# Fitting a nanobody to a mixed helical surface

A surface that mixes hydrocarbon, exposed backbone and charge poses a chemical problem: a binder must cover the greasy parts without burying polar groups that lack a partner. Here that surface was a largely helical face of a sterol carrier protein from Nocardioides faecalis, possibly one domain of the full protein, and the binder was a 120-residue nanobody. Nothing was measured in a lab; every structure and outcome came from a prediction model.

Target sequence: MGFKDADEVRHFVGGVFLTGFAHPEIGPRLRDSAVVLRLVFTEPASELVVDMPGGRIGAAEDLPEPTVVMRVKAAFANAYFQGRLNLPLAIARRQIAVEGALGGVLKLAPLSAILVPDYVASLRAERRDDLIVR

Starting binder: QVQLQESGGGLVQPGGSLRLSCAASGLTGRIKAMSWYRQAPGKERELVATTTVFFAKPQYADSVKGRFTISRDNAKNTVSLQMNSLKPEDTAVYYCNLWLGSSSYYEQYWGQGTQVTVSS

The predicted pose of the binder on its target:
């Protein structure tokens, strides 16, 4: 079973970025980047903007113009934050469609590995063990 | 309106201890993270200690590990920072930081800061 609705996608995916901003080693790396990432999800449809320099997570109308837009099924994003999807490979295989400045995102992508345990813990804490990829 | 009230700062000699407290009120969502930052004169604000609802353990800056302990009282929406073995390098304004989850989605709030001075 996948994510229930758009709000749940934003909740869990946004939670990863929140955890990153609140991390003593990762947070500065995010804020020092020039990345404004727009994530456009399908199945279910959802959207989230992460303003790395501003340290903000929210809706497109409230945040700066994105430097990069990534379009992806919510299930692939779920797998990515569990360490089960290689970002460059997923782009090459068209599992993730990218518009804009990808280089900044690729520099930050290795940091997501550090947060895998926290992402999995967030799924368990909210009784969504069914989303854990085995 | 969301408000963060810090307390517990002051003047202390090297090797001493202080306990900072931050109480959150007026919440418009669920608390997702509470953290302490500090800013020394002429330096950028840095994260000192943080706890989120999903971390198994709190996270600390390397410079304070083993000396500082963050703790959270969920019933009172309060986060505390126990600072032991204080050094002159710990002198800074300490700021409470709060992340809330709501429909707009994650929002961040800052306290006004409390001064900690470690000096002979």
């Amino acid at each position: 079973m996948g994510f229930k609705d758009a709000d749940e996608v934003r909740h869990f995916v946004g939670g990863v970025f929140l955890t990153g901003f609140a991390h003593p080693e990762i947070g500065p790396r995010l804020r020092d980047s020039a990345v404004v990432l727009r994530l456009v999800f399908t199945e279910p449809a959802s959207e989230l903007v992460v303003d790395m320099p501003g340290g903000r997570i929210g809706a497109a109308e409230d945040l700066p113009e994105p430097t990069v837009v990534m379009r992806v099924k919510a299930a692939f994003a779920n797998a990515y934050f569990q360490g089960r999807l290689n970002l460059p490979l997923a782009i090459a295989r068209r599992q993730i469609a990218v518009e804009g400045a990808l280089g900044g995102v690729l520099k930050l992508a290795p940091l997501s590995a550090i947060l895998v345990p926290d992402y999995v813990a967030s799924l368990r804490a909210e009784r969504r063990d069914d989303l854990i990829v085995r | 309106q969301v408000q963060l009230q810090e307390s517990g700062g002051g003047l202390v000699q090297p090797g001493g201890s202080l306990r900072l407290s931050c109480a959150a009120s007026g919440l418009t969502g669920r608390i997702k993270a509470m953290s302490w930052y500090r800013q020394a004169p002429g330096k950028e604000r840095e994260l000192v200690a943080t706890t989120t609802v999903f971390f198994a353990k709190p996270q600390y800056a390397d410079s304070v590990k083993g000396r500082f302990t963050i703790s959270r009282d969920n019933a009172k929406n309060t986060v505390s920072l126990q600072m032991n073995s204080l050094k002159p390098e710990d002198t800074a304004v300490y700021y409470c930081n709060l992340w809330l989850g709501s429909s707009s989605y994650y929002e961040q709030y800052w306290g006004q800061g409390t001064q900690v001075t470690v000096s002979s």

Numbering runs sequentially along each chain, not by an antibody scheme. At the start, the binder's CDR3 loop laid W99 and Y106 against target L18 and I57. In CDR2, F54 and F55 reached target S122 and D118, while framework residue L47 covered target A22, H23 and P24. Each variant was made from, and compared with, the baseline, meaning the best design so far. All edits were to the binder.

## 1. G101E + S103G

The CDR3 pair G101E + S103G gave a predicted gain and became the baseline. Neither original residue had held a steady contact. E101 now lay against target H11 and hydrogen-bonded to it, and binder S104 gained a hydrogen bond to target D7. G103 made no lasting contact, though its flexibility may have helped the loop settle. A carboxylate suits a histidine partner, but the two edits shared the credit.

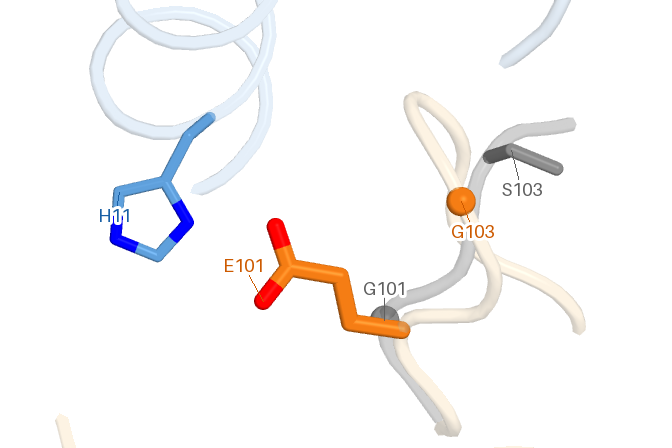
G101E + S103G are shown with target H11, with old side chains in gray, new ones in orange and target residues in blue. Only one of the repeated predictions is pictured each time, with dashes for its possible hydrogen bonds; the text follows the consensus of the predictions, so the two can differ.

## 2. F55K + Q108D

F55K + Q108D was far inferior by the score and was dropped. In CDR2, F55 had touched target T19, H23 and D118; lysine kept only D118, adding a salt bridge. In CDR3, Q108 had hydrogen-bonded to the backbone of target G55, which aspartate only grazed. A carboxylate cannot donate to a backbone carbonyl and may be repelled by one, although this variant alone could not assign the blame.

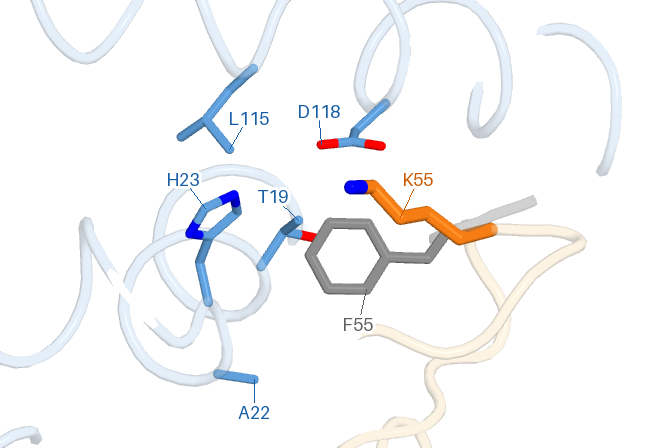
F55K is shown with target T19, A22, H23, L115 and D118.

## 3. R30P + F54V

With R30P + F54V, predicted binding was essentially unchanged, so the baseline stayed. R30 in CDR1 had only brushed target H11, whereas F54 had rested on target G15, L18 and S122. Neither replacement held a steady contact. The ring at 54 therefore seemed to contribute less than its contacts suggested.

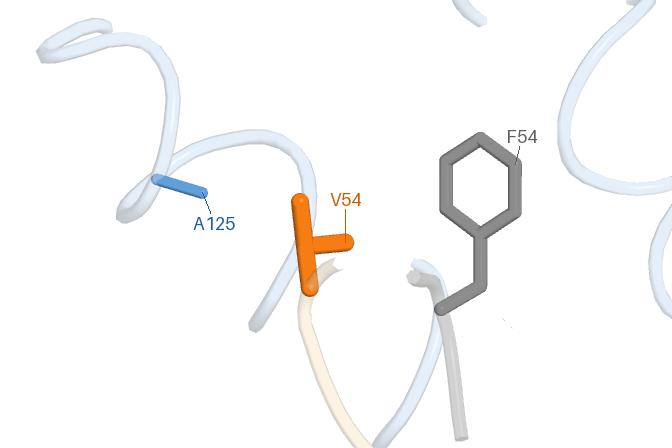
F54V is shown with target A125, the old binder overlaid on the new pose.

## 4. T50V + Y106Q

T50V + Y106Q brought a large predicted loss and was discarded. Valine in CDR2 pressed on target A22, which threonine had scarcely reached. Q106 still touched target G14, L18 and I57 but lost tyrosine's contact with G15 and its hydrogen bond to the H11 backbone. Binder L47 and F54 also lost contacts. Glycines leave a helix surface open to a flat ring, so removing the tyrosine was a plausible cause.

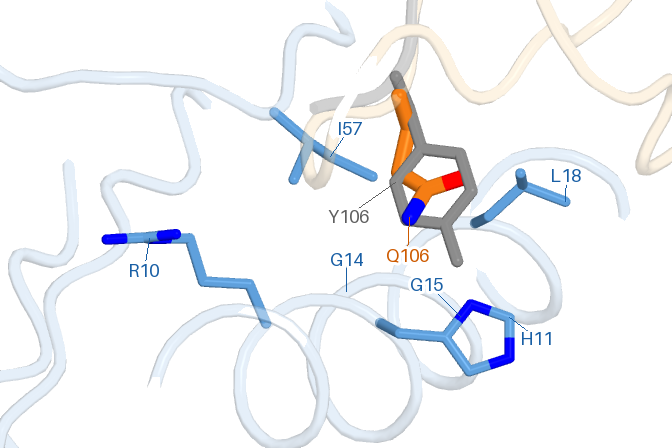
Y106Q is shown with target R10, H11, G14, G15, L18 and I57.

## 5. K32R + F55L

K32R + F55L was predicted to be tolerated, with no real change, and was not kept. Arginine in CDR1 preserved lysine's contact with target L18 and added a salt bridge to target E126. Leucine retained target D118 but gave up T19 and H23. Either the effects offset each other or both were small.

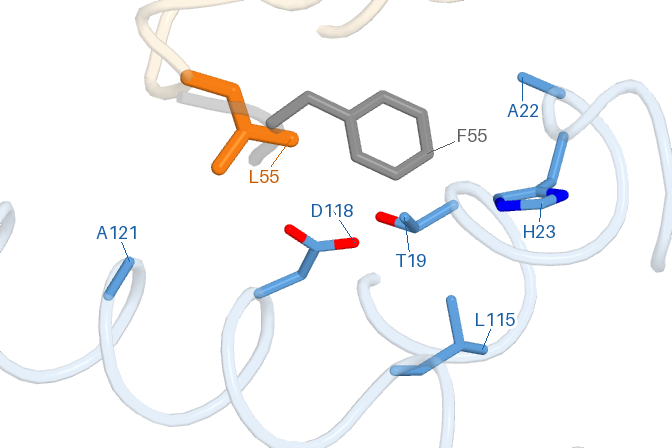
F55L is shown with target T19, A22, H23, L115, D118 and A121.

## 6. F54L + S104T

Predicted binding was reduced by F54L + S104T, and the baseline stood. L54 kept only target S122. S104 had hydrogen-bonded to target D7 and R10, while threonine merely leaned on R10, and neighboring binder Y105 came away from target R10 and L48. Since valine had been tolerated at 54, the likelier explanation was that threonine's branched side chain disturbed the CDR3 loop.

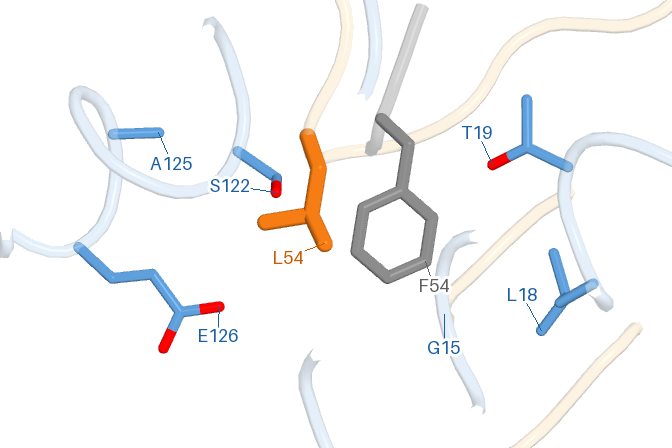
F54L is shown with target G15, L18, T19, S122, A125 and E126.

## 7. T52S + E101D

T52S + E101D was computed to be strongly unfavorable and was set aside. CDR2 position 52 hardly met the target with either side chain. Aspartate, one methylene shorter than glutamate, left target H11 and formed a salt bridge with target R10. Binder S104 lost its bond to target D7, and binder Y105 lost target R10 and L48. The charge was conserved, but its new placement may have pulled the loop out of position.

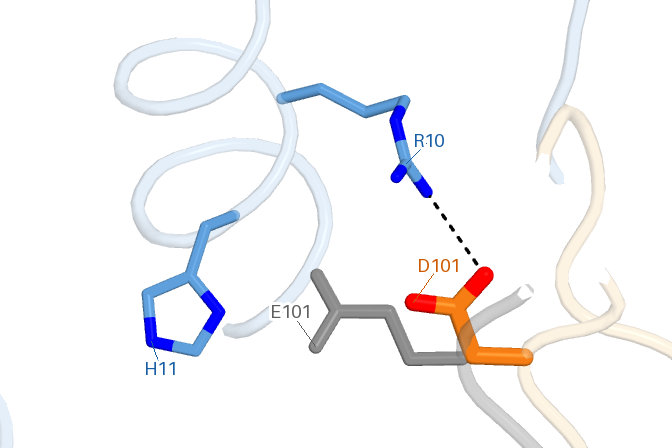
E101D is shown with target R10 and H11.

## 8. T50N + F55D

The CDR2 edits T50N + F55D were inferior by the score and were not retained. Asparagine, like threonine, only skimmed target A22. D55 abandoned target T19, H23 and D118 and made just a glancing contact with A125. An acid would be expected to avoid D118, which could explain that retreat, though T50N may also have contributed.

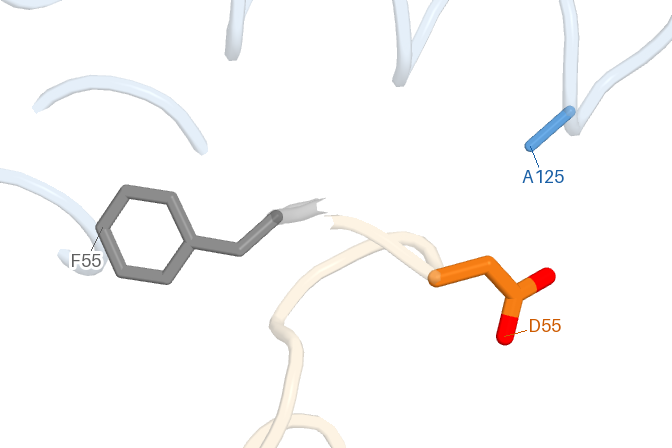
F55D is shown with target A125, the old binder overlaid on the new pose.

## 9. T50I + Q108W

For T50I + Q108W the predicted loss was large, and the baseline remained. The model could not place the binder reliably, so no new contacts could be read. Both edits added bulk, one near target A22 and one where glutamine had bonded to the backbone of target G55. Crowding at either place was possible.

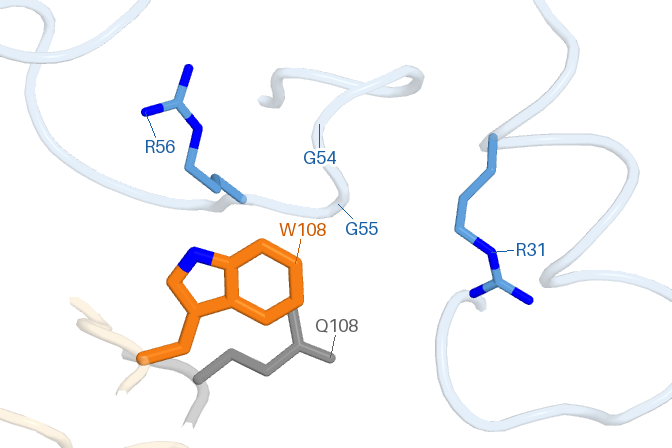
Q108W is shown with target R31, G54, G55 and R56.

## 10. Q59W + Y106R

Q59W + Y106R was predicted to be severely damaging and was rejected. Again the binding geometry was uncertain. Q59 in CDR2 had rested on target P24, and Y106 had covered target G14, G15, L18 and I57. Arginine would bring charge to that nonpolar patch, near target R10, but the bulky tryptophan could also have been responsible.

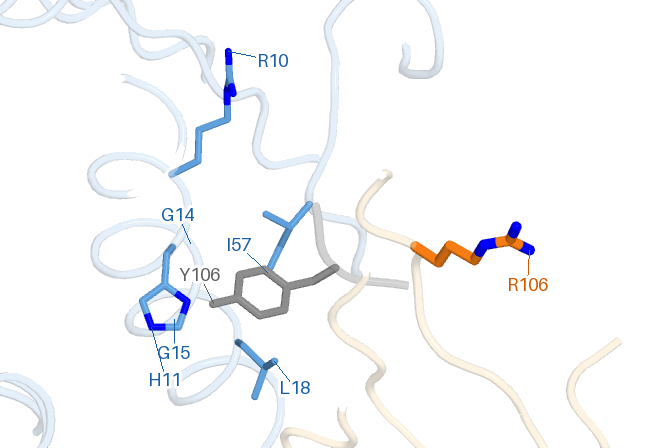
Y106R is shown with target R10, H11, G14, G15, L18 and I57, the variant overlaid on the earlier design's pose.

## 11. F54I + Y105I

F54I + Y105I came out about level by the score, leaving the baseline in place. I54 traded target G15 and L18 for D118 and kept S122. I105 lost all of tyrosine's steady contacts, with target R10, L48, G58 and A59. Binder Y106 meanwhile gained contact with target H11 and a hydrogen bond to the G15 backbone, perhaps compensating. Neither replaced ring appeared essential.

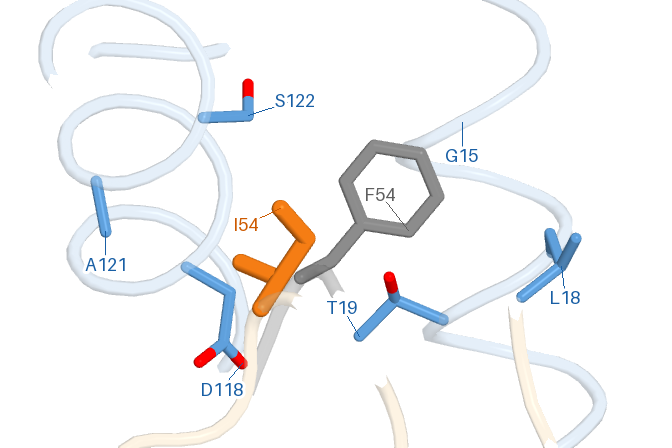
F54I is shown with target G15, L18, T19, D118, A121 and S122.

## 12. W99L + Q108L

Predicted binding was sharply reduced with W99L + Q108L, which was not adopted. No dependable pose emerged. W99 had spanned target L18, F21 and I57, a hydrophobic patch that the smaller leucine would probably cover poorly. L108 would put hydrocarbon where an amide had met target backbone. These effects could not be separated.

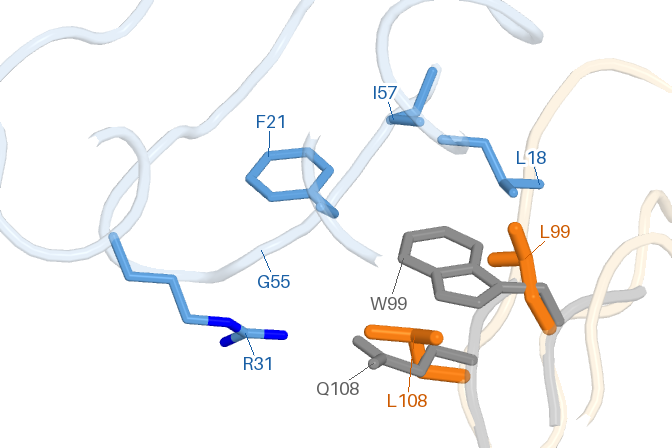
W99L + Q108L are shown with target L18, F21, R31, G55 and I57, the variant overlaid on the earlier design's pose.

## 13. E101P + Y105E

E101P + Y105E produced a large predicted loss and went no further. Proline gave up target H11, and binder S104 again lost its bond to target D7. E105 kept target G58 and A59, even bonding to the A59 backbone, but sat near the like charge of target D62. Charge repulsion, a stiffened loop and the missing histidine partner were all plausible costs.

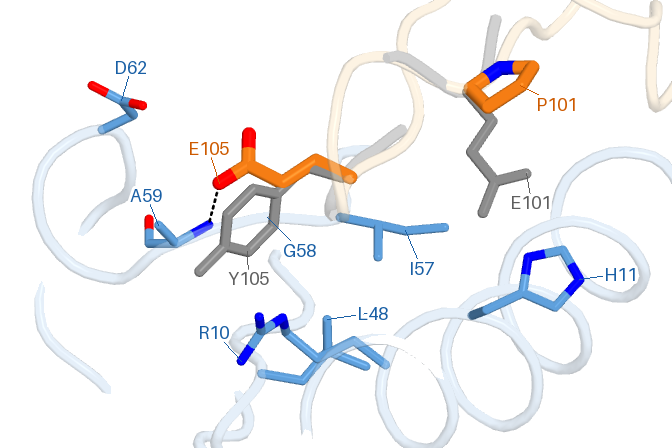
Y105E + E101P are shown with target R10, H11, L48, I57, G58, A59 and D62.

## 14. T52L + S104G

T52L + S104G was computed to be favorable and became the new baseline. The edited residues did not explain this directly: L52 only grazed target L18 and T19, and G104 surrendered serine's hydrogen bonds to target D7 and R10.

Elsewhere, binder R30 and K32 formed salt bridges with target E126, and binder Y106 bonded to the backbone of target G15, while F54 and Y105 shed some contacts. The binder may have settled differently, helped by a more flexible CDR3 or a larger residue at 52.

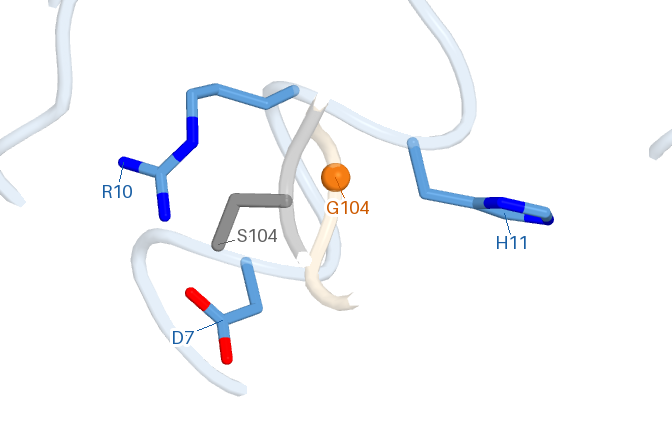
S104G is shown with target D7, R10 and H11.

## 15. Y105K + Y106N

Y105K + Y106N was predicted to be damaging, so the baseline held. K105 left target R10, G58 and A59 and scarcely reached target D62. N106 retained target L18 and I57 but lost G14 and the backbone bonds to H11 and G15. Binder K32 also lost its salt bridge. Because the ring at 105 had been dispensable earlier, suspicion fell mainly on 106.

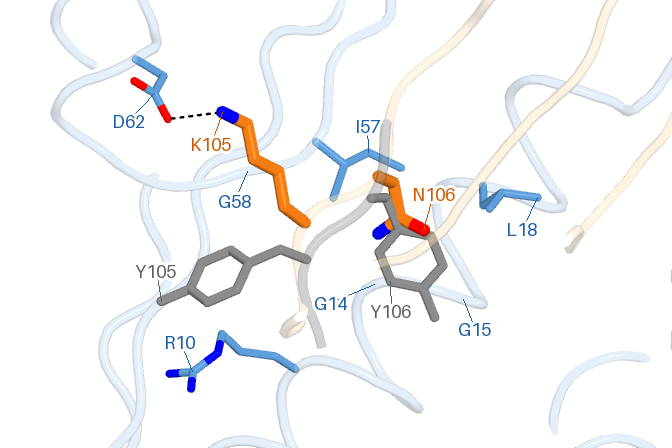
Y106N + Y105K are shown with target R10, G14, G15, L18, I57, G58 and D62.

## 16. G103K + Q108N

G103K + Q108N left predicted binding about the same and was not carried forward. Position 103 kept its hydrogen bond to target R10, which used the binder's backbone, and lysine added contact with target D7. N108 no longer reached target G55, and binder R30 lost its salt bridge. The G55 bond thus seemed dispensable, suggesting that its absence alone had not caused the earlier predicted losses.

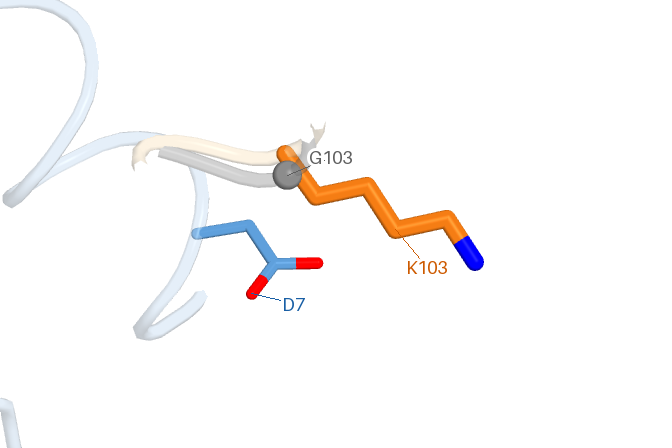
G103K is shown with target D7.

## 17. G103D + Y105I

G103D + Y105I was computed to be roughly neutral, and the baseline was retained. D103 lost the backbone bond to target R10 and lay against target D7 despite their like charges. I105 again made no steady contact, while binder Y106 gained a bond to the backbone of target R10. Position 103 had now accepted either charge, perhaps because water could screen it.

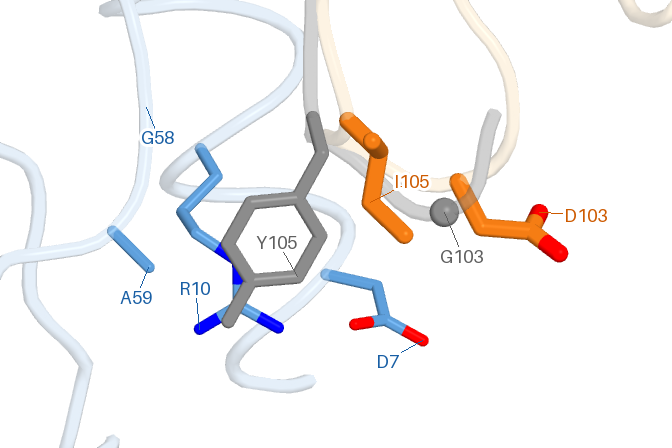
G103D + Y105I are shown with target D7, R10, G58 and A59.

## 18. K32R + F55K

K32R + F55K was superior by the score and was carried forward. R32 kept lysine's contact with target L18 and salt bridge to E126. F55 had by now touched only target D118; lysine preserved that contact and added a salt bridge. Binder T50 also gained a hydrogen bond to the backbone of target A22.

Charge pairing at 55 was a plausible source of the gain, though it was not isolated. The large predicted loss in variant 2 may therefore have come from Q108D, or from that earlier baseline, in which F55 had more contacts to lose.

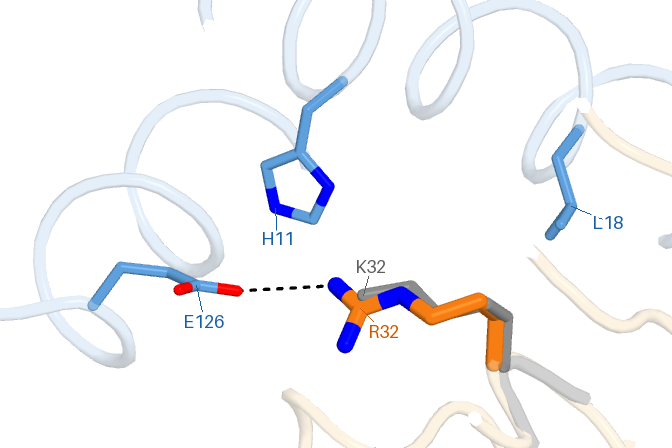
K32R is shown with target H11, L18 and E126.

## What the predictions favored

The best design overall carried K32R + T52L + F55K + G101E + S103G + S104G. It was far superior to the start by the score, and its interface was modelled with confidence.

Final binder: QVQLQESGGGLVQPGGSLRLSCAASGLTGRIRAMSWYRQAPGKERELVATTLVFKAKPQYADSVKGRFTISRDNAKNTVSLQMNSLKPEDTAVYYCNLWLESGGYYEQYWGQGTQVTVSS

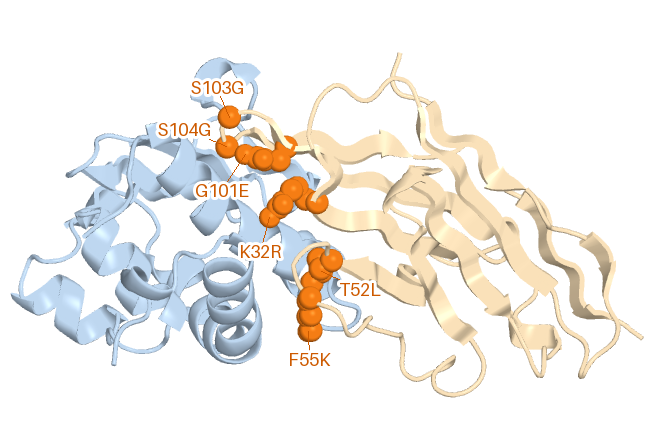
The final complex is shown with the target in pale blue, the binder in pale orange and side chains that differ from the start as orange spheres.

Because edits came in pairs, each preference remained an inference. At the center, the predictions favored large aromatics: binder W99 on target L18, F21 and I57, and binder Y106 over target G14 and G15, hydrogen-bonding to the helix backbone. Every variant replacing either ring gave a predicted loss. Binder L47, never edited, covered target A22 through P24.

Around that center, they favored glutamate at binder 101 for target H11, and positive side chains at 32 and 55 for target E126 and D118. The best design also had leucine at 52, glycine at 104, threonine at 50 and glutamine at 108, where asparagine was tolerated. Positions 54 and 103 were permissive, and 105 accepted isoleucine.

The changes to avoid, by these predictions, were removing the central rings, shortening or stiffening 101, replacing T50, branching at 104, putting an acid or a bulky hydrophobe at 108, and adding acids at 55 or 105, near the target's D118 and D62.